Nanobody recognition of a ribonuclease P protein

The surface covered by this nanobody lay across helices, strands and loops of the ribonuclease P protein component from Alcaligenaceae. It mixed lysines and arginines with nonpolar side chains, including proline, phenylalanine, leucine and valine.

Target sequence: MSGAKFPKSARLLRPNEFTQALRGKRIGRGAFFMLNRYIHYSAPDSSARLGLVIAKRHAPKAASRNAIKRVIRESFRVRRHELAPGDYVVRLHCKIPACSLTELKKITRQELDSLFDSAK

Starting nanobody sequence: QLQLVETGGGLVKPGGSLRLSCVVSGFIFDQALTAWVRQAPGKELEWVSSIIQDADVIYYEDSVKGRFTISTDNAKNTLYLQMSSLKPEDTAVYYCARLELGPPPWDYWGQGTQVTVSS

Residues are numbered sequentially along each chain, without an antibody numbering scheme. However reasonable they seem, the structures and binding effects described here were all computed, and none was measured.

In the starting model, the binder's second complementarity-determining region (CDR2) lay against target R14, P15, F18 and the stretch from V53 to R57. CDR3 met target T19, L22 and R23, while CDR1 and the framework added contacts with target P15, N16 and R91. Each design was compared with the parent sequence, meaning the best one up to that point.

1. A55→M, in the binder's CDR2, came out far behind in the prediction. The alanine had rested against target V53, and with methionine the complex could not be modelled reliably. A methyl group fits where a long side chain may not, so crowding was a plausible cause.

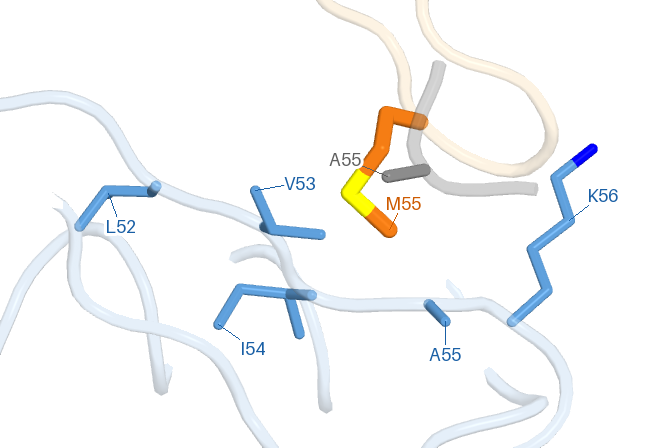
Binder A55→M, with the old side chain in gray, the new one in orange and target residues L52 to K56 in blue. Here and below, any dashes link polar atoms that lie close in one sampled model; some don't hold up in repeat predictions, and the text doesn't count them.

2. L101→V, in CDR3, was expected to hurt binding. Leucine had lain against target T19 and L22, but no dependable placement emerged for the valine design. Valine is also nonpolar, yet it is shorter and branches nearer the backbone, so it may have fallen short of this helical surface.

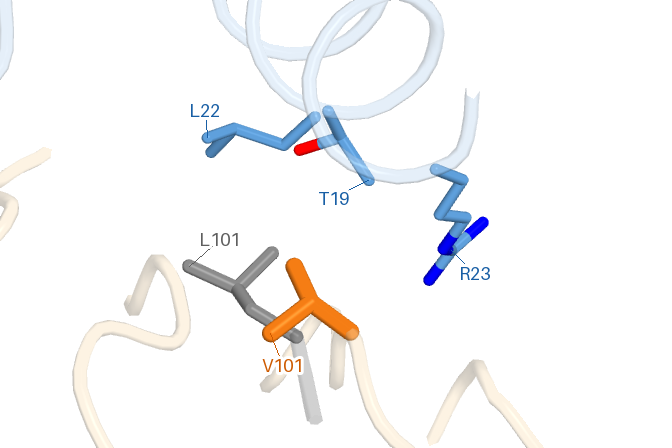
Binder L101→V beside target T19, L22 and R23.

3. The prediction put the CDR2 mutation D56→H far behind the parent sequence. Aspartate had both nestled against target K56 and formed a salt bridge with it. The new binding geometry was uncertain, but a mostly neutral histidine ring would be a poor substitute for a carboxylate beside lysine.

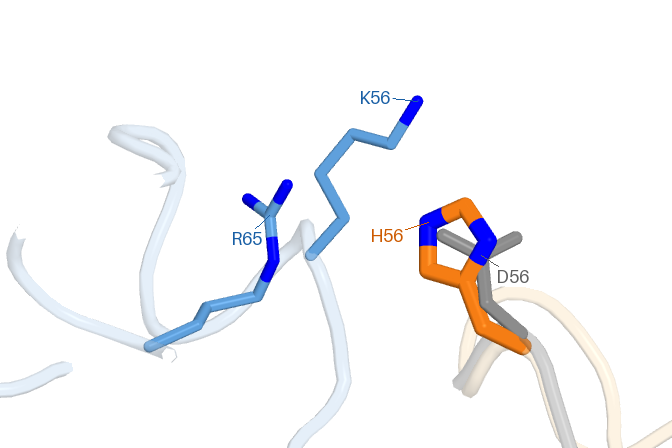
Binder D56→H with target K56 and R65.

4. D56→T was expected to hurt severely as well. This design also gave no trustworthy model of the complex. Threonine is close to aspartate in size but cannot form a salt bridge with target K56, which suggested that the missing charge mattered more than bulk.

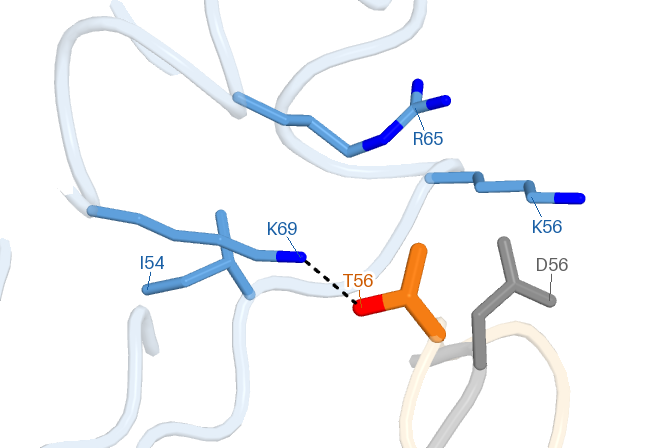
Binder D56→T among target I54, K56, R65 and K69.

5. W106→R, in CDR3, came out ahead in the prediction, and this design became the parent sequence. Arginine kept the hydrogen bond that tryptophan had made to target R23, a backbone interaction requiring no particular side chain. Elsewhere, binder Q31 and P105 lost their hydrogen bonds to target R91 and R23 respectively, and binder L101 left target T19. These contacts did not explain the gain.

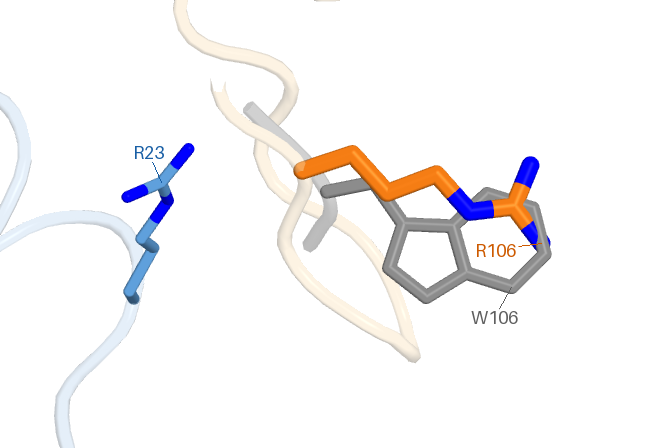
Binder W106→R next to target R23.

6. With L101→D, predicted binding fell far behind that of the new parent sequence. Leucine had still been touching target L22, whereas the aspartate design could not be placed with confidence. A carboxylate is costly to remove from water, and a nonpolar neighbor probably offered little in return, despite the basic residues nearby.

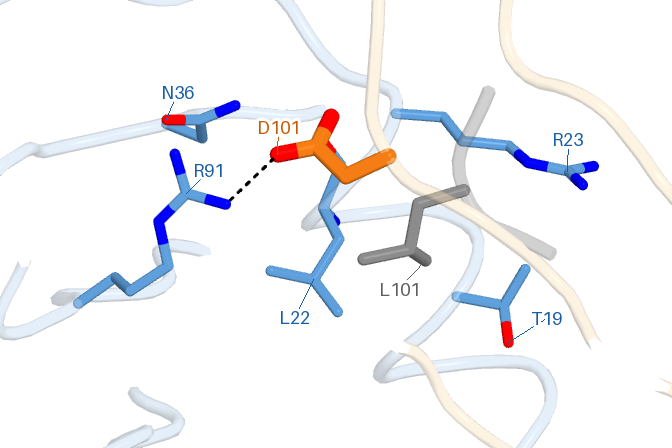
Binder L101→D with target T19, L22, R23, N36 and R91.

7. L101→E was likewise expected to do great harm. No reliable structure showed what replaced the contact between leucine and target L22. Glutamate reaches one methylene farther than aspartate, so the similar outcome pointed to charge, more than length, as the difficulty.

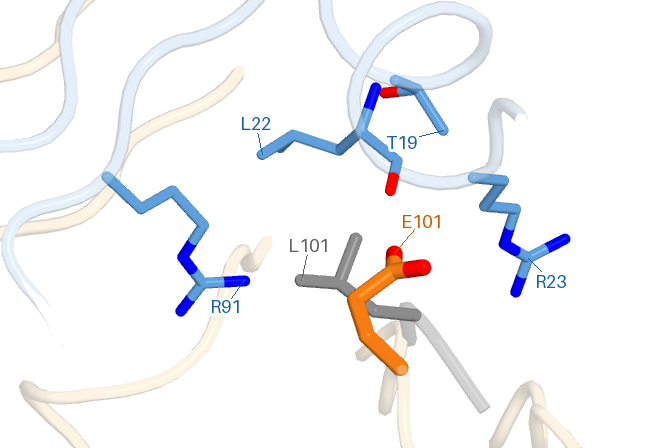
Binder L101→E with target T19, L22, R23 and R91.

8. The design carrying D54→Y in CDR2 came out behind in the prediction. Tyrosine preserved the hydrogen bond between the binder's backbone and that of target K56, but gave up aspartate's salt bridge and close fit with target R57. A new contact between binder I52 and target V53 apparently did not make up for the lost charge pair.

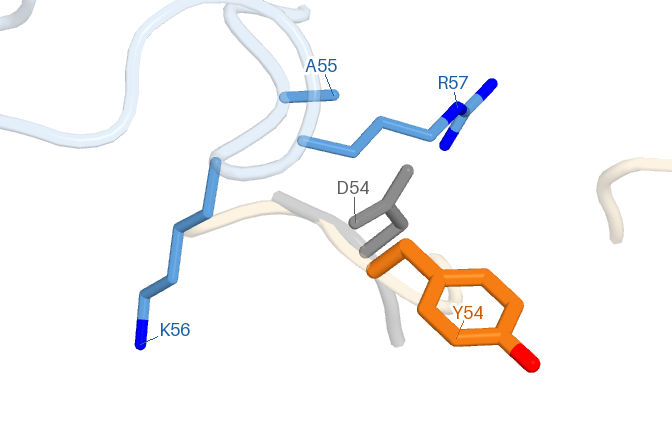
Binder D54→Y alongside target A55, K56 and R57.

9. V57→M, also in CDR2, was expected to hurt. Valine had touched target F18 and V53; methionine kept F18 and exchanged V53 for L52, while binder Q31 regained its hydrogen bond to target R91. The contacts gave no clear cause, although compact valine may have suited this patch better than a flexible chain.

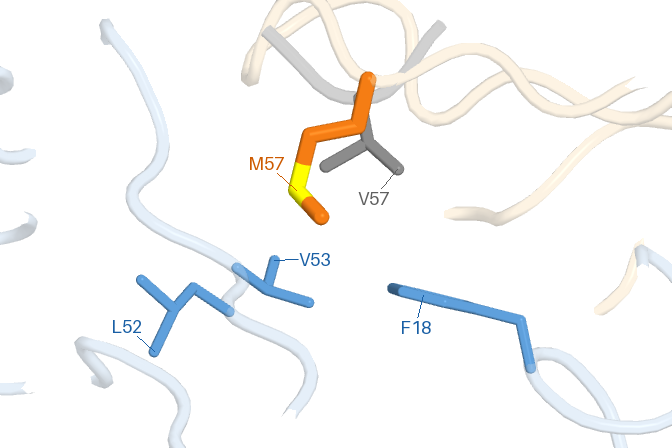
Binder V57→M near target F18, L52 and V53.

10. The prediction placed P105→F, in CDR3, ahead, and the mutation joined R106 in the parent sequence. Like proline, phenylalanine lay against target R23. Binder L33 and L101 both gained contact with target T19, although binder R106 lost its backbone hydrogen bond to target R23. An aromatic ring offers arginine a broad face, which may have helped, as may releasing proline's constraint on the loop.

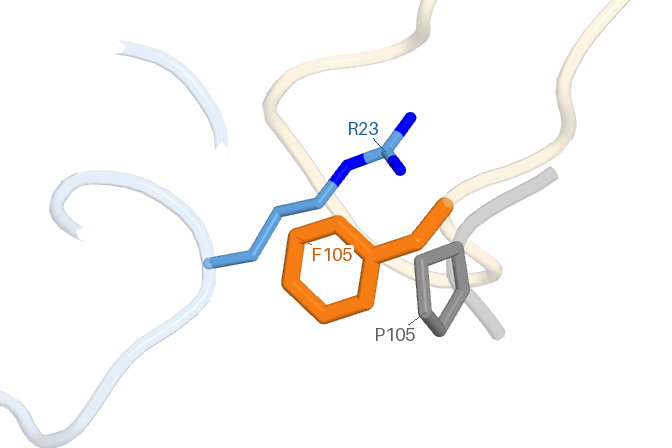
Binder P105→F beside target R23.

11. D56→T, now made alongside F105 and R106, again came out far behind in the prediction. This time the model showed threonine only grazing target I54 and K69, with the salt bridge to target K56 gone. Binder L33 also left target T19. A new salt bridge between binder E61 and target R14 did not rescue the design, suggesting that the location of a charge pair mattered.

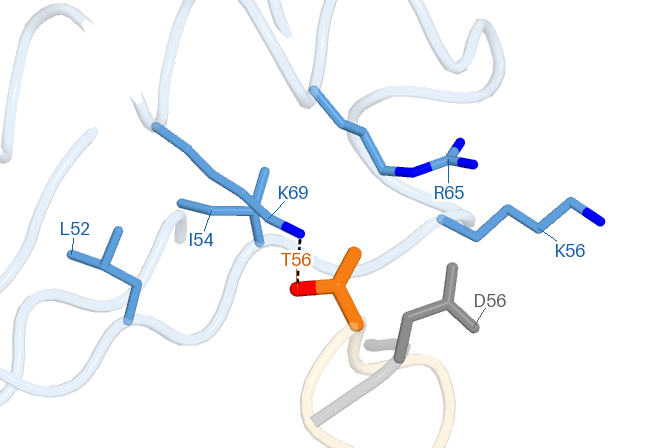
Binder D56→T amid target L52, I54, K56, R65 and K69.

12. L101→W was expected to help and was carried into the parent sequence. Leucine had touched target T19 and L22, whereas tryptophan kept only L22, and binder L33 also lost target T19. However, binder F105 and R106 both gained backbone hydrogen bonds to target R23, and binder D56 settled against target K56. Taken with the valine and acidic designs, this suggested a preference for a large, mainly nonpolar side chain, perhaps one that also seated the rest of CDR3.

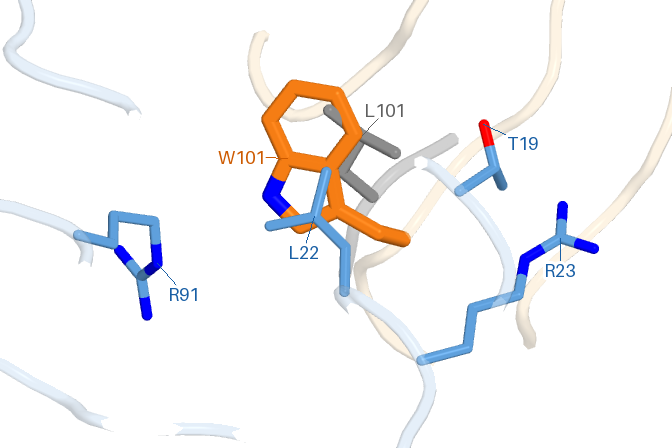
Binder L101→W with target T19, L22, R23 and R91.

13. In CDR2, S50→W trailed by a wide margin in the prediction. Serine had touched only target P15. Tryptophan reached target L13, P15 and F18 and hydrogen-bonded to the L13 backbone, while binder L99 gained contact with target P15. In exchange, binder V57 lost target F18, and binder Y59 lost target R14 and P15. The large ring seemed to make its contacts by displacing useful neighbors.

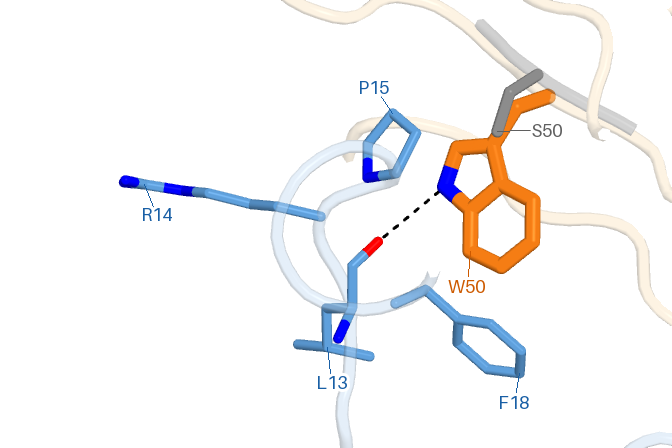
Binder S50→W against target L13, R14, P15 and F18.

14. D54→E came out about level in the prediction, and the parent sequence kept its aspartate. Glutamate retained the backbone hydrogen bond with target K56 and the salt bridge with target R57, losing only the contact with target A55. Set beside the tyrosine design, this implied that negative charge counted for more than exact length.

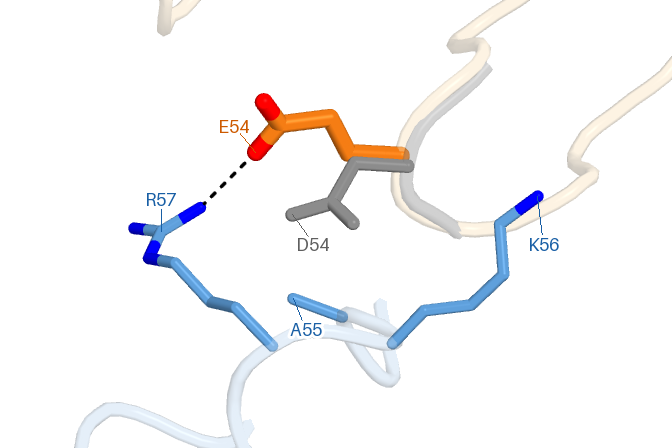
Binder D54→E alongside target A55, K56 and R57.

15. S50→M was expected to hurt binding. Methionine touched target P15 as serine had, but binder L33 lost its own contact with that proline. As with tryptophan, a larger residue appeared to disturb the binder side chains gathered there.

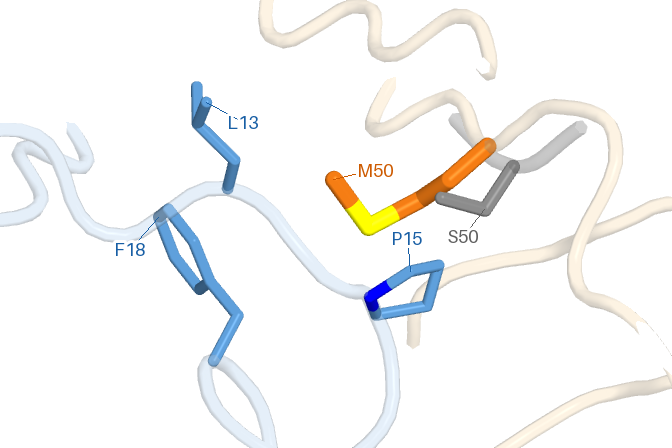
Binder S50→M near target L13, P15 and F18.

16. The CDR2 mutation Q53→D fell behind in the prediction. Glutamine had made a backbone hydrogen bond to target K56, while aspartate held no consistent contact with the target. The mutation may have shifted the loop, possibly through repulsion from binder D54 and D56.

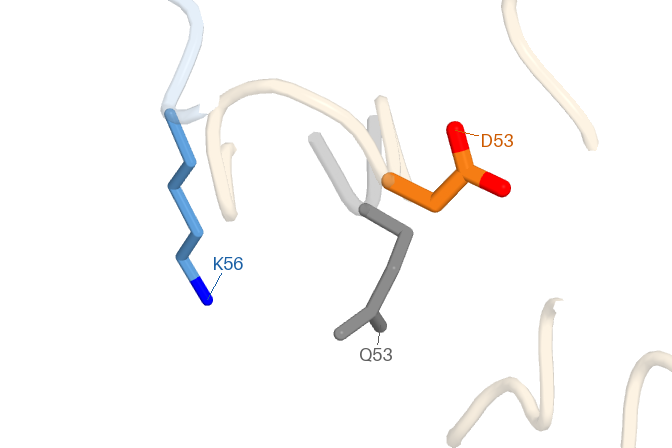
Binder Q53→D next to target K56.

The best design overall was L101→W/P105→F/W106→R. It came out far ahead of the starting nanobody in the prediction, and its interface was modelled with confidence.

Its sequence: QLQLVETGGGLVKPGGSLRLSCVVSGFIFDQALTAWVRQAPGKELEWVSSIIQDADVIYYEDSVKGRFTISTDNAKNTLYLQMSSLKPEDTAVYYCARLEWGPPFRDYWGQGTQVTVSS

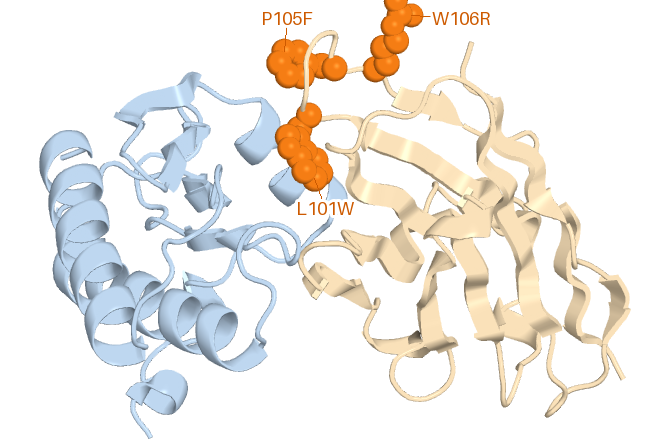
The whole complex, with the target in pale blue, the binder in pale orange and the side chains of L101→W/P105→F/W106→R as orange spheres.

For this target, the predictions favored precisely placed acids in CDR2: aspartate at binder position 56 for target K56, and aspartate or glutamate at 54 for target R57. Around them they favored compact side chains, with binder S50 on target P15, binder A55 on target V53 and binder V57 on target F18. Binder L33, W47 and Y59 also surrounded target P15, though they were never varied.

In CDR3, the predictions favored tryptophan at 101 against target L22, phenylalanine at 105 against target R23 and, for unclear reasons, arginine at 106. Target R23 was further held by backbone hydrogen bonds from this loop and a salt bridge from binder D107. The binder mutations they disfavored removed the charge at 54 or 56, enlarged 50, 55 or 57, shortened 101, or put an acid at 53 or 101. Even on this basic surface, negative charge appeared to earn its place only where it had a definite partner.